# Mutating a nanobody against the YlbF/YmcA regulator

The site on this target, the YlbF/YmcA control of competence regulator ComK protein from Bacillota, poses a problem of mixed chemistry. Its helices display aliphatic and aromatic side chains among asparagines and charged residues, so a binder has to cover nonpolar surface without stranding the polar groups beside it.

The target sequence is: MDINKKALELANSIKSSDEFKLMKKSKSQLDKNKNLKRQLDNYIDKKNKLYSNNRIEDASSKLVELNKEYQEFFNLPLVSSYMKSTRDFNNLMEKVYKSIEKELLK

The starting nanobody is: EVQLVESGGGLVQPGGSLRLSCAASGRTGSIYLMGWYRQAPGKGRELVAGIRSIGGSTGYADSVKGRFTISRDNAKNTLYLQMNSLRPEDTAVYYCAFISGGFSKDSPNSEIYWGQGTLVTVSS

Folding the sequences together gives this model.
């Protein structure tokens, strides 16, 4: 049995979920607005650079400052909808990971 | 969502030791950093010690280097802070925190999960 083949089958099942489809649809709608897309890309870039910093100090305070900078952006309806859809998708992924972990620990 | 519960705080004399525990339940996305923070009365919350999820590298505030040790037990989903040679200035509420980056690097999610805190008082 090829574990990689089973992993691809799982990924396809996840892509068929309502959570994944809504997340992709919400992203597509947001991307139609060039200004919103640019601001979102800038936020994600800043967040990832913060996470890749080798210094551990101040990560939480810098993340708080970053999120405060983008507070009005996050309240825009299209952005808020997308953020909710990504949170719902992350919750689905947590359930998937938890199911696998539970079976491995039996 | 991740839920965090600290324990192990208390009253201790200068020079004493305490071991804090942070029990984690739930999970969301990739966990980037796990850490201990503290907040003294009238002051802001500051990083005390952190440990990266991948590689396990650690970092400490200068004020606690050599005295505090962060560690984790993945089997129990528990983060620890061993505090030795405690001083009155270590008096604070101690919080554990997990920093998430969402499912992937393209995810916009950036969440800090905080515990409720445990009080450490260092006093004669």
């Amino acid at each position: 049995m090829d574990i990689n083949k089973k992993a691809l089958e799982l990924a396809n099942s996840i892509k068929s979920s309502d959570e994944f489809k809504l997340m992709k649809k919400s992203k597509s709608q947001l991307d139609k607005n060039k200004n919103l897309k640019r601001q979102l890309d800038n936020y994600i870039d800043k967040k990832n650079k913060l996470y890749s910093n080798n210094r551990i100090e101040d990560a939480s305070s810098k993340l708080v400052e970053l999120n405060k900078e983008y507070q009005e952006f996050f309240n825009l309806p299209l952005v808020s909808s997308y953020m909710k859809s990504t949170r719902d998708f992350n919750n689905l992924m947590e359930k998937v990971y938890k199911s696998i972990e539970k079976e491995l620990l039996k | 969502e991740v839920q965090l519960v600290e324990s192990g705080g208390g009253l201790v004399q200068p020079g004493g030791s305490l071991r804090l525990s942070c029990a984690a339940s739930g999970r969301t996305g990739s966990i980037y950093l796990m850490g201990w923070y503290r907040q003294a009365p009238g002051k802001g919350r500051e990083l005390v010690a952190g440990i990266r999820s991948i590689g396990g590298s650690t970092g400490y505030a200068d004020s606690v280097k050599g005295r505090f040790t962060i560690s984790r037990d993945n089997a129990k989903n528990t983060l620890y802070l061993q505090m030795n040679s405690l001083r009155p200035e270590d008096t604070a509420v101690y919080y554990c925190a997990f920093i998430s980056g969402g499912f992937s690097k393209d995810s916009p999610n950036s969440e800090i999960y905080w515990g409720q805190g445990t009080l450490v008082t260092v006093s004669s």

All structures and binding effects here are computed, and none is measured at the bench. Numbering runs sequentially along each chain and follows no antibody scheme.

In the starting model, the binder's CDR3 lies across the target's helices, CDR1 meets target Tyr51 and Ile56, and CDR2 and the framework reach the stretch from target Asn53 to Ser60. Each mutant is made from the current lead, which is initially this design.

1. R52A and P108W come together. Binder Arg52, in CDR2, hydrogen-bonds to the backbone of target Asn53 and rests on Ile56, while Pro108, in CDR3, nestles among target Ile44, Tyr82, Met83 and Thr86. After these mutations the binder is predicted to bind far more loosely, and both are dropped. No reliable pose emerges. Tryptophan may be too bulky, but its effect cannot be separated from the loss of arginine.

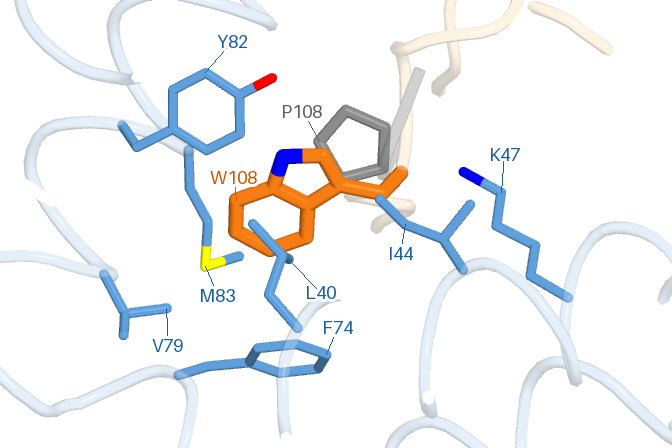
P108W near target Ile44, Tyr82 and Met83, with the old side chain gray, the new one orange and target residues blue. In every panel, a dashed line is a polar contact in that particular model; the text goes by what most predictions agree on, which may be fewer bonds.

2. T28I changes a CDR1 threonine that only grazes target Asn90. It renders the binder less sticky in the prediction, so the starting design stays. The mutant cannot be placed with confidence, and so marginal a contact does not explain the loss.

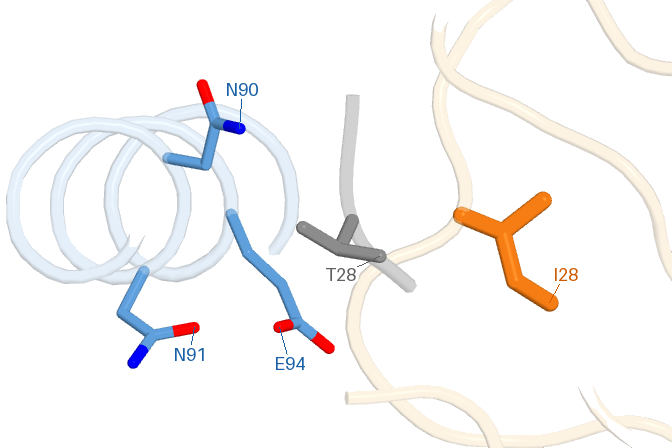
T28I laid onto the earlier pose, beside target Asn90, Asn91 and Glu94.

3. S110T adds a methyl group to a CDR3 serine that hydrogen-bonds to target Tyr43 and Asn67 and touches Lys47 and Leu63. The mutant is computed to bind more tightly and becomes the current lead. Of those contacts, Thr110 keeps only Leu63. Elsewhere, binder Tyr32 gains hydrogen bonds to target Lys47 and Asn48, while binder Ser100 loses its backbone bond to target Tyr51. The branched side chain may settle the loops into a better overall fit.

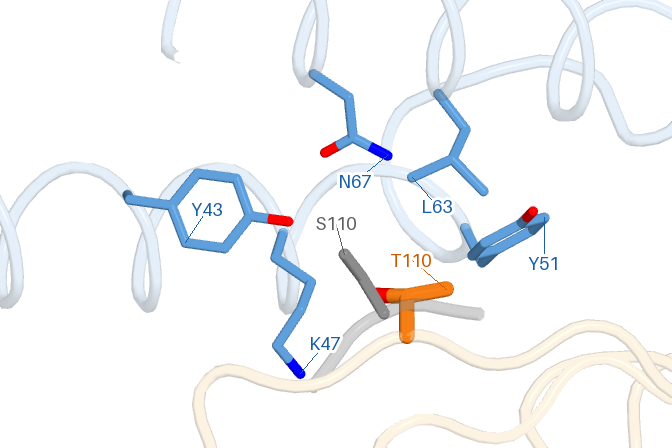
S110T among target Tyr43, Lys47, Leu63 and Asn67.

4. P108K puts a long, charged side chain in place of the proline lying against target Ile44, Tyr82, Met83 and Thr86. Predicted affinity stands far below that of the current lead, and proline stays. There is no dependable pose to inspect, but burying a charge in this largely nonpolar patch would plausibly be costly.

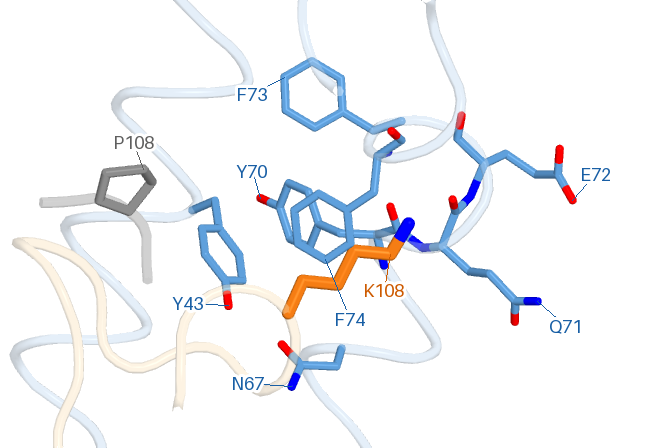
P108K laid onto the earlier pose, with target Tyr43, Asn67, Tyr70 and Phe74.

5. P108S offers the same patch a small, uncharged residue. The modelled mutant is a much weaker binder and is discarded. Its placement is also uncertain. Bulk and charge cannot be the whole story, which suggests that the proline ring itself matters, through its shape or its restraint of the backbone.

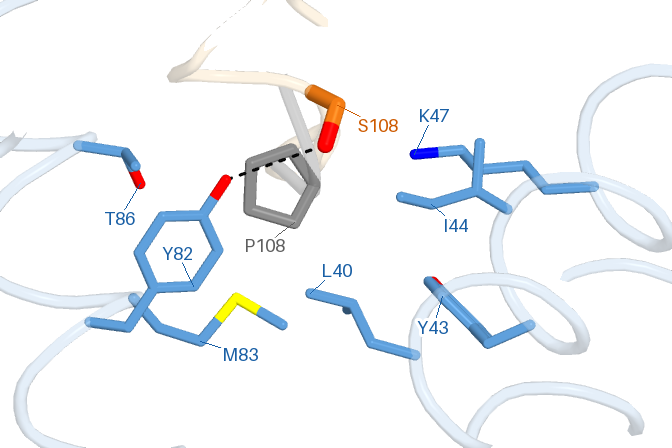
P108S with target Ile44, Tyr82, Met83 and Thr86.

6. P108V and T110R replace that proline and the threonine touching target Leu63. After the pair, the binder is expected to hold far more loosely, and neither is kept. No convincing complex forms in the model. Valine is nonpolar but lacks the ring, and arginine may crowd Leu63, so either could be responsible.

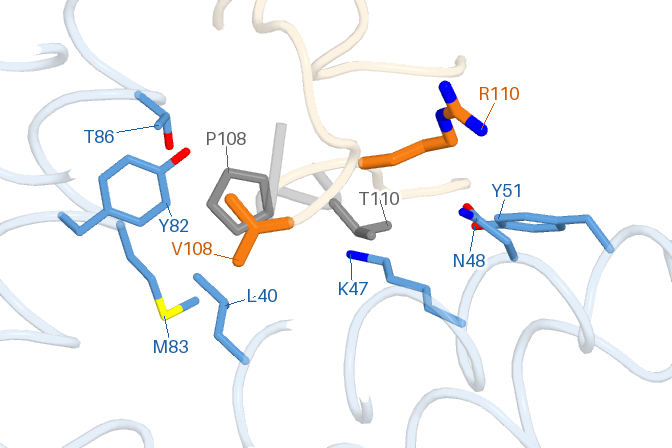
P108V and T110R with target Lys47, Tyr51, Tyr82 and Met83.

7. G26P and L33A both fall in CDR1, where Gly26 skims target Lys98 and Glu101 and Leu33 lies against target Tyr51 and Ile56. Together they leave predicted binding about the same, and the current lead is unchanged. Pro26 now meets target Glu94, Tyr97 and Lys98, whereas Ala33 keeps Tyr51 but loses Ile56. A gain and a loss may cancel, though neither is tested alone.

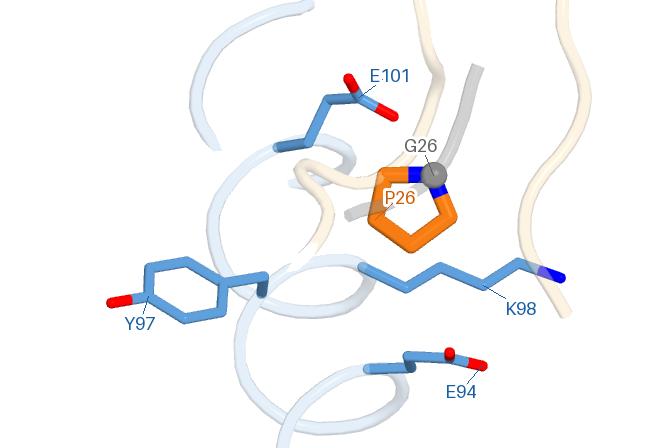
G26P beside target Glu94, Tyr97, Lys98 and Glu101.

8. K105N alters a CDR3 lysine whose backbone hydrogen-bonds to target Asn48. Computed binding is far weaker than the current lead's, so lysine remains. The model finds no trustworthy pose. Asparagine could make the same backbone bond, so the contact alone does not account for this result.

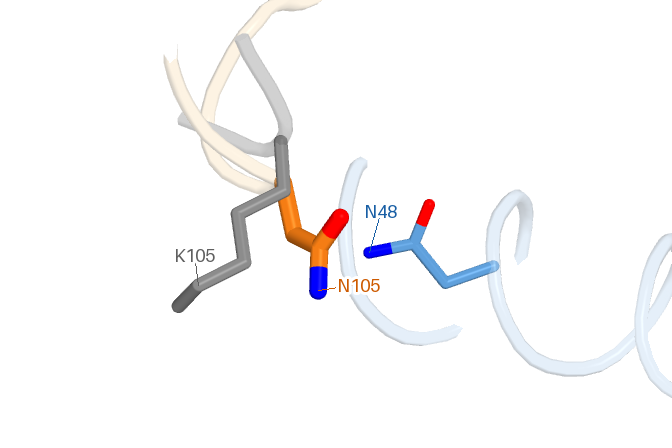
K105N beside target Asn48.

9. R27Y and I99V are made together. Arg27, in CDR1, forms a salt bridge with target Glu94 and leans on Tyr97, and Ile99, in CDR3, touches target Tyr51. Predicted affinity stands above that of the current lead, and both mutations are carried forward with S110T. Tyr27 spreads over target Met93, Glu94 and Tyr97, while Val99 still reaches Tyr51. Aromatic packing may more than repay the salt bridge, but the credit belongs to the pair.

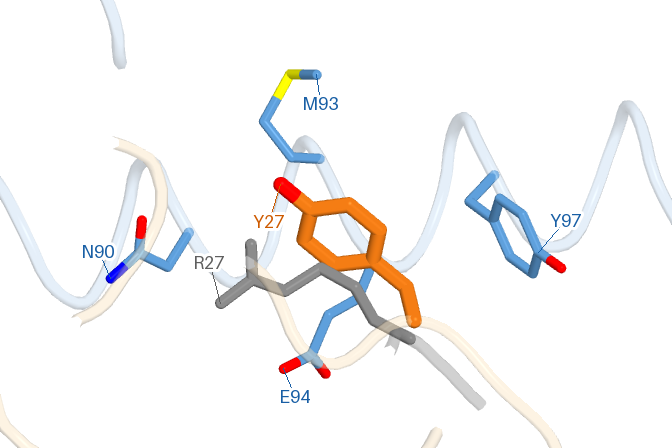
R27Y with target Asn90, Met93, Glu94 and Tyr97.

10. P108Q presents a flexible amide side chain to the proline's partners, target Ile44, Tyr82, Met83 and Thr86. As modelled, this is a far weaker binder, and it is set aside. Its pose is unresolved, but glutamine presumably supplies neither the compact nonpolar surface nor the stiffness of proline.

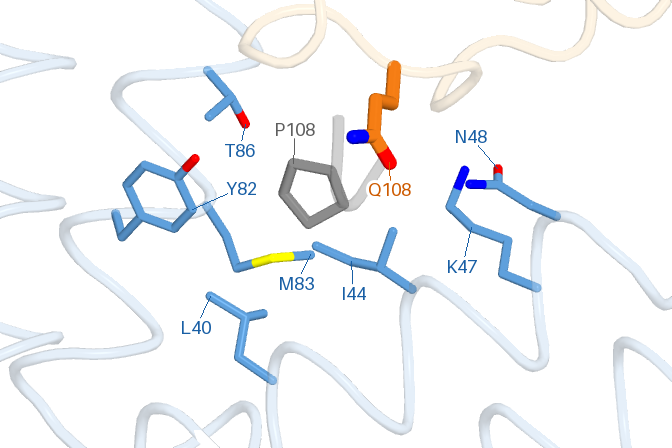
P108Q laid onto the earlier pose, near target Ile44, Tyr82, Met83 and Thr86.

11. Y32D and N109L change two hydrogen-bonding residues. Tyr32, in CDR1, bonds to target Lys47 and Asn48 and rests on Tyr51. Asn109, in CDR3, bonds to target Thr86 and Asn90 and, through its backbone, to Lys47. After both mutations the predicted hold is far looser, and neither is retained. Asp32 scarcely reaches Tyr51, and Leu109 lies against target Thr86, Arg87 and Asn90 without the old bonds. Losing polar links at both positions probably contributes, in unknown shares.

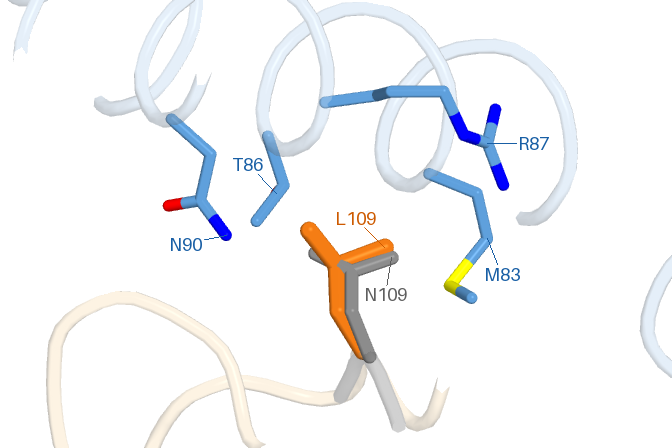
N109L among target Met83, Thr86, Arg87 and Asn90.

12. L33I moves the branch point of the CDR1 side chain that spans target Tyr51 and Ile56. It makes the modelled binder much less sticky, so leucine stays. Ile33 keeps only Tyr51, the pose shifts, and binder Tyr27 and Tyr32 both lose contacts. Alanine also gives up Ile56 yet is tolerated alongside G26P, so the likelier trouble is branching close to the backbone.

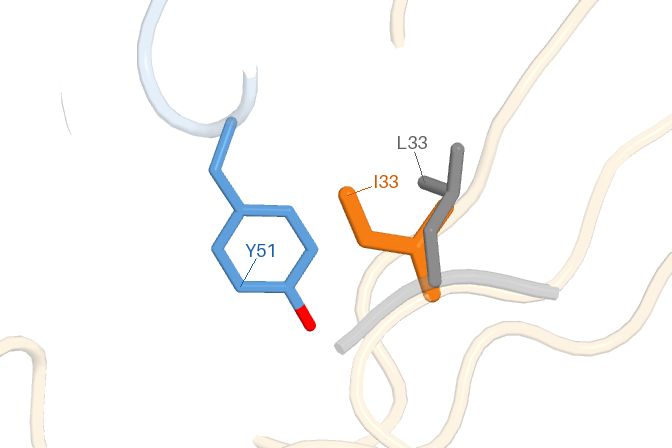
L33I beside target Tyr51, with the old binder laid onto the new pose.

13. Y27N exchanges the CDR1 ring covering target Met93, Glu94 and Tyr97 for a short amide. The mutant is computed to bind far more weakly than the current lead and is dropped. Asn27 merely brushes target Glu94 and Lys95, and binder Tyr32 loses its bonds to target Lys47 and Asn48. Arginine and tyrosine both reach Tyr97, so a large side chain here may help brace CDR1.

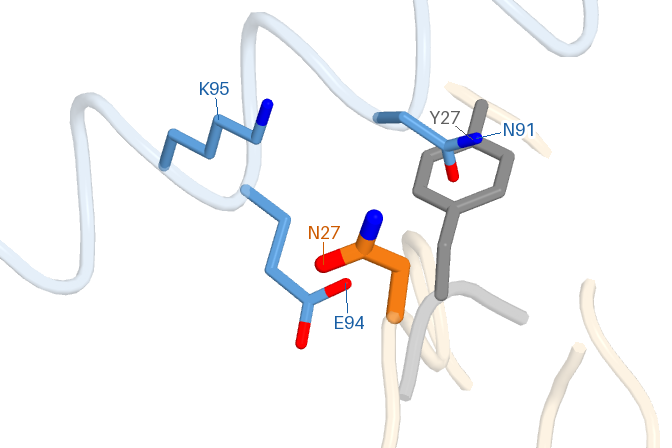
Y27N near target Asn91, Glu94 and Lys95, with the old binder laid onto the new pose.

14. G26R adds a positive side chain where CDR1 lightly touches target Tyr97 and Glu101. Expected affinity stands below that of the current lead, and glycine is kept. Arg26 makes only a glancing contact with Glu101 and no salt bridge. Despite gains elsewhere, binder Tyr27, Tyr32 and Leu33 each lose some packing, suggesting that the loop is disturbed.

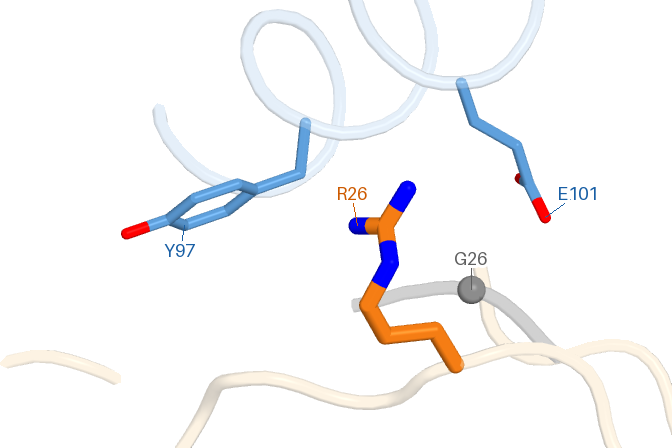
G26R near target Tyr97 and Glu101, with the old binder laid onto the new pose.

15. D106Y replaces a CDR3 aspartate that hardly touches target Ile44 and Tyr82. The mutant is predicted to be a much weaker binder and goes no further. It has no well-defined pose, and the old contacts offer little explanation. Aspartate may support the shape of the loop, or tyrosine may lack room.

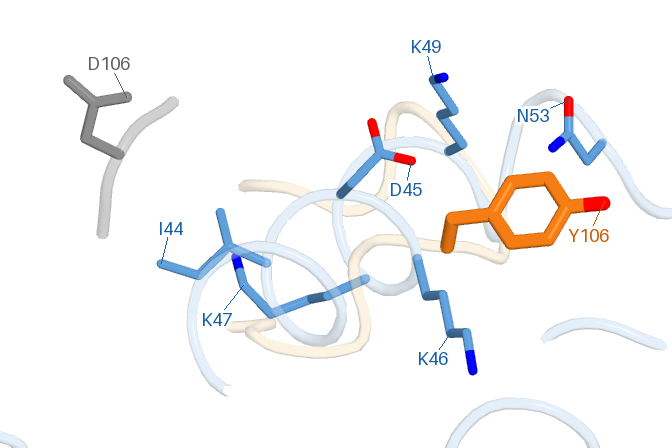
D106Y laid onto the earlier pose, with target Ile44, Asp45, Lys46 and Lys47.

16. E111F puts an aromatic ring in place of the CDR3 glutamate that forms a salt bridge with target Arg87. After this mutation the binder is predicted to bind more tightly, and it becomes the current lead. Phe111 lies against target Arg87 and Asn90, and Asn90 trades its hydrogen bond with binder Asn109 for one with binder Tyr113. An exposed salt bridge is often worth little in water, so covering the arginine with a ring may be the better bargain.

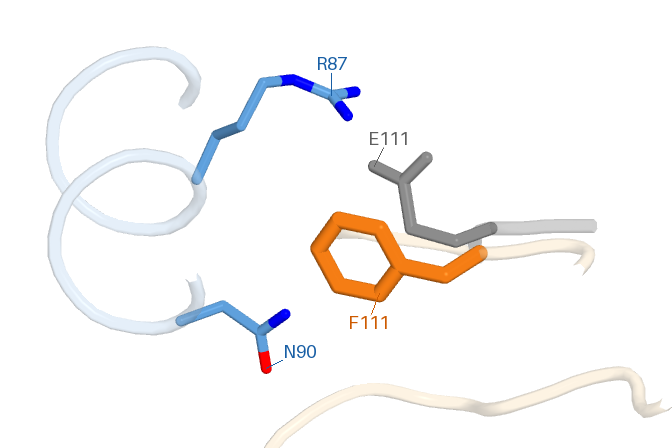
E111F with target Arg87 and Asn90.

17. P108A leaves a methyl group where the ring meets target Ile44, Tyr82, Met83 and Thr86. It renders the binder far less sticky in the calculation, and proline is retained. Ala108 keeps Ile44 and Met83 and adds a backbone bond to target Lys47, but loses Tyr82 and Thr86. Binder Tyr32 and Leu33 also lose contacts. As with the other replacements, this fits a proline that both fills the patch and holds CDR3 in shape.

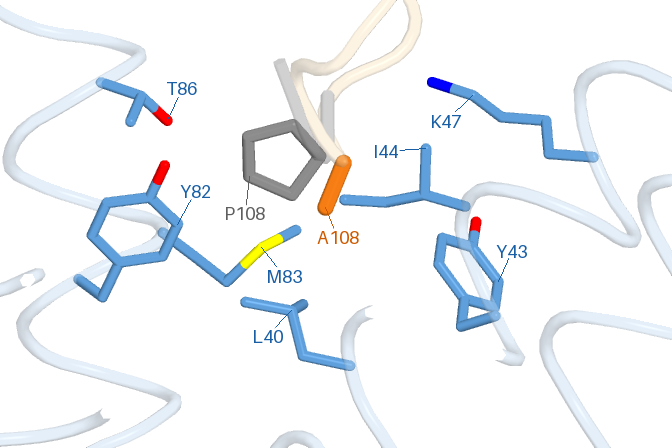
P108A among target Ile44, Lys47, Tyr82, Met83 and Thr86.

The best design overall carries R27Y, I99V, S110T and E111F. It is predicted to bind far better than the starting nanobody, although its interface is modelled with only moderate confidence.

Its sequence is: EVQLVESGGGLVQPGGSLRLSCAASGYTGSIYLMGWYRQAPGKGRELVAGIRSIGGSTGYADSVKGRFTISRDNAKNTLYLQMNSLRPEDTAVYYCAFVSGGFSKDSPNTFIYWGQGTLVTVSS

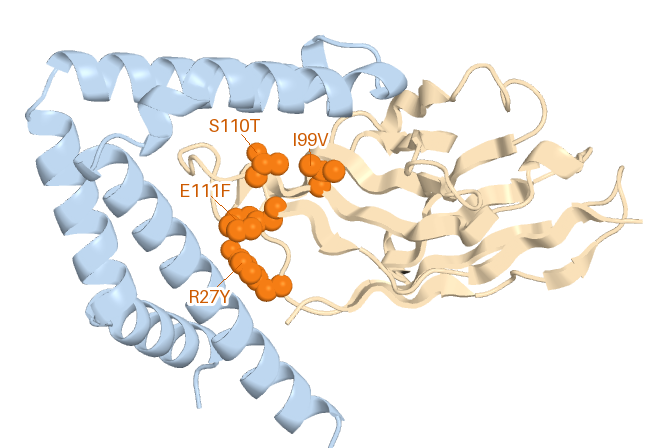
The whole final complex, with the target pale blue, the binder pale orange and the side chains that differ from the start as orange spheres.

The predictions favor a binder built around Pro108, seated against target Ile44, Tyr82, Met83 and Thr86. Nearby they prefer threonine to serine at binder position 110, against target Leu63, and phenylalanine to glutamate at 111, against target Arg87 and Asn90. In CDR1 they favor a large residue such as tyrosine at 27, over target Met93, Glu94 and Tyr97, though its gain is seen only together with Val99. They also favor keeping the hydrogen bonds of binder Tyr32 and Asn109, which are tested only as a pair.

The changes to avoid, on these predictions, are replacing binder Pro108, shortening residue 27 to asparagine, and placing isoleucine at 28 or 33 or arginine at 26. Binder Lys105 and Asp106 are also best kept, even though their side chains make little contact. Overall, the models suggest that this target rewards well-preserved loop shapes and close packing more than salt bridges to its charged surface.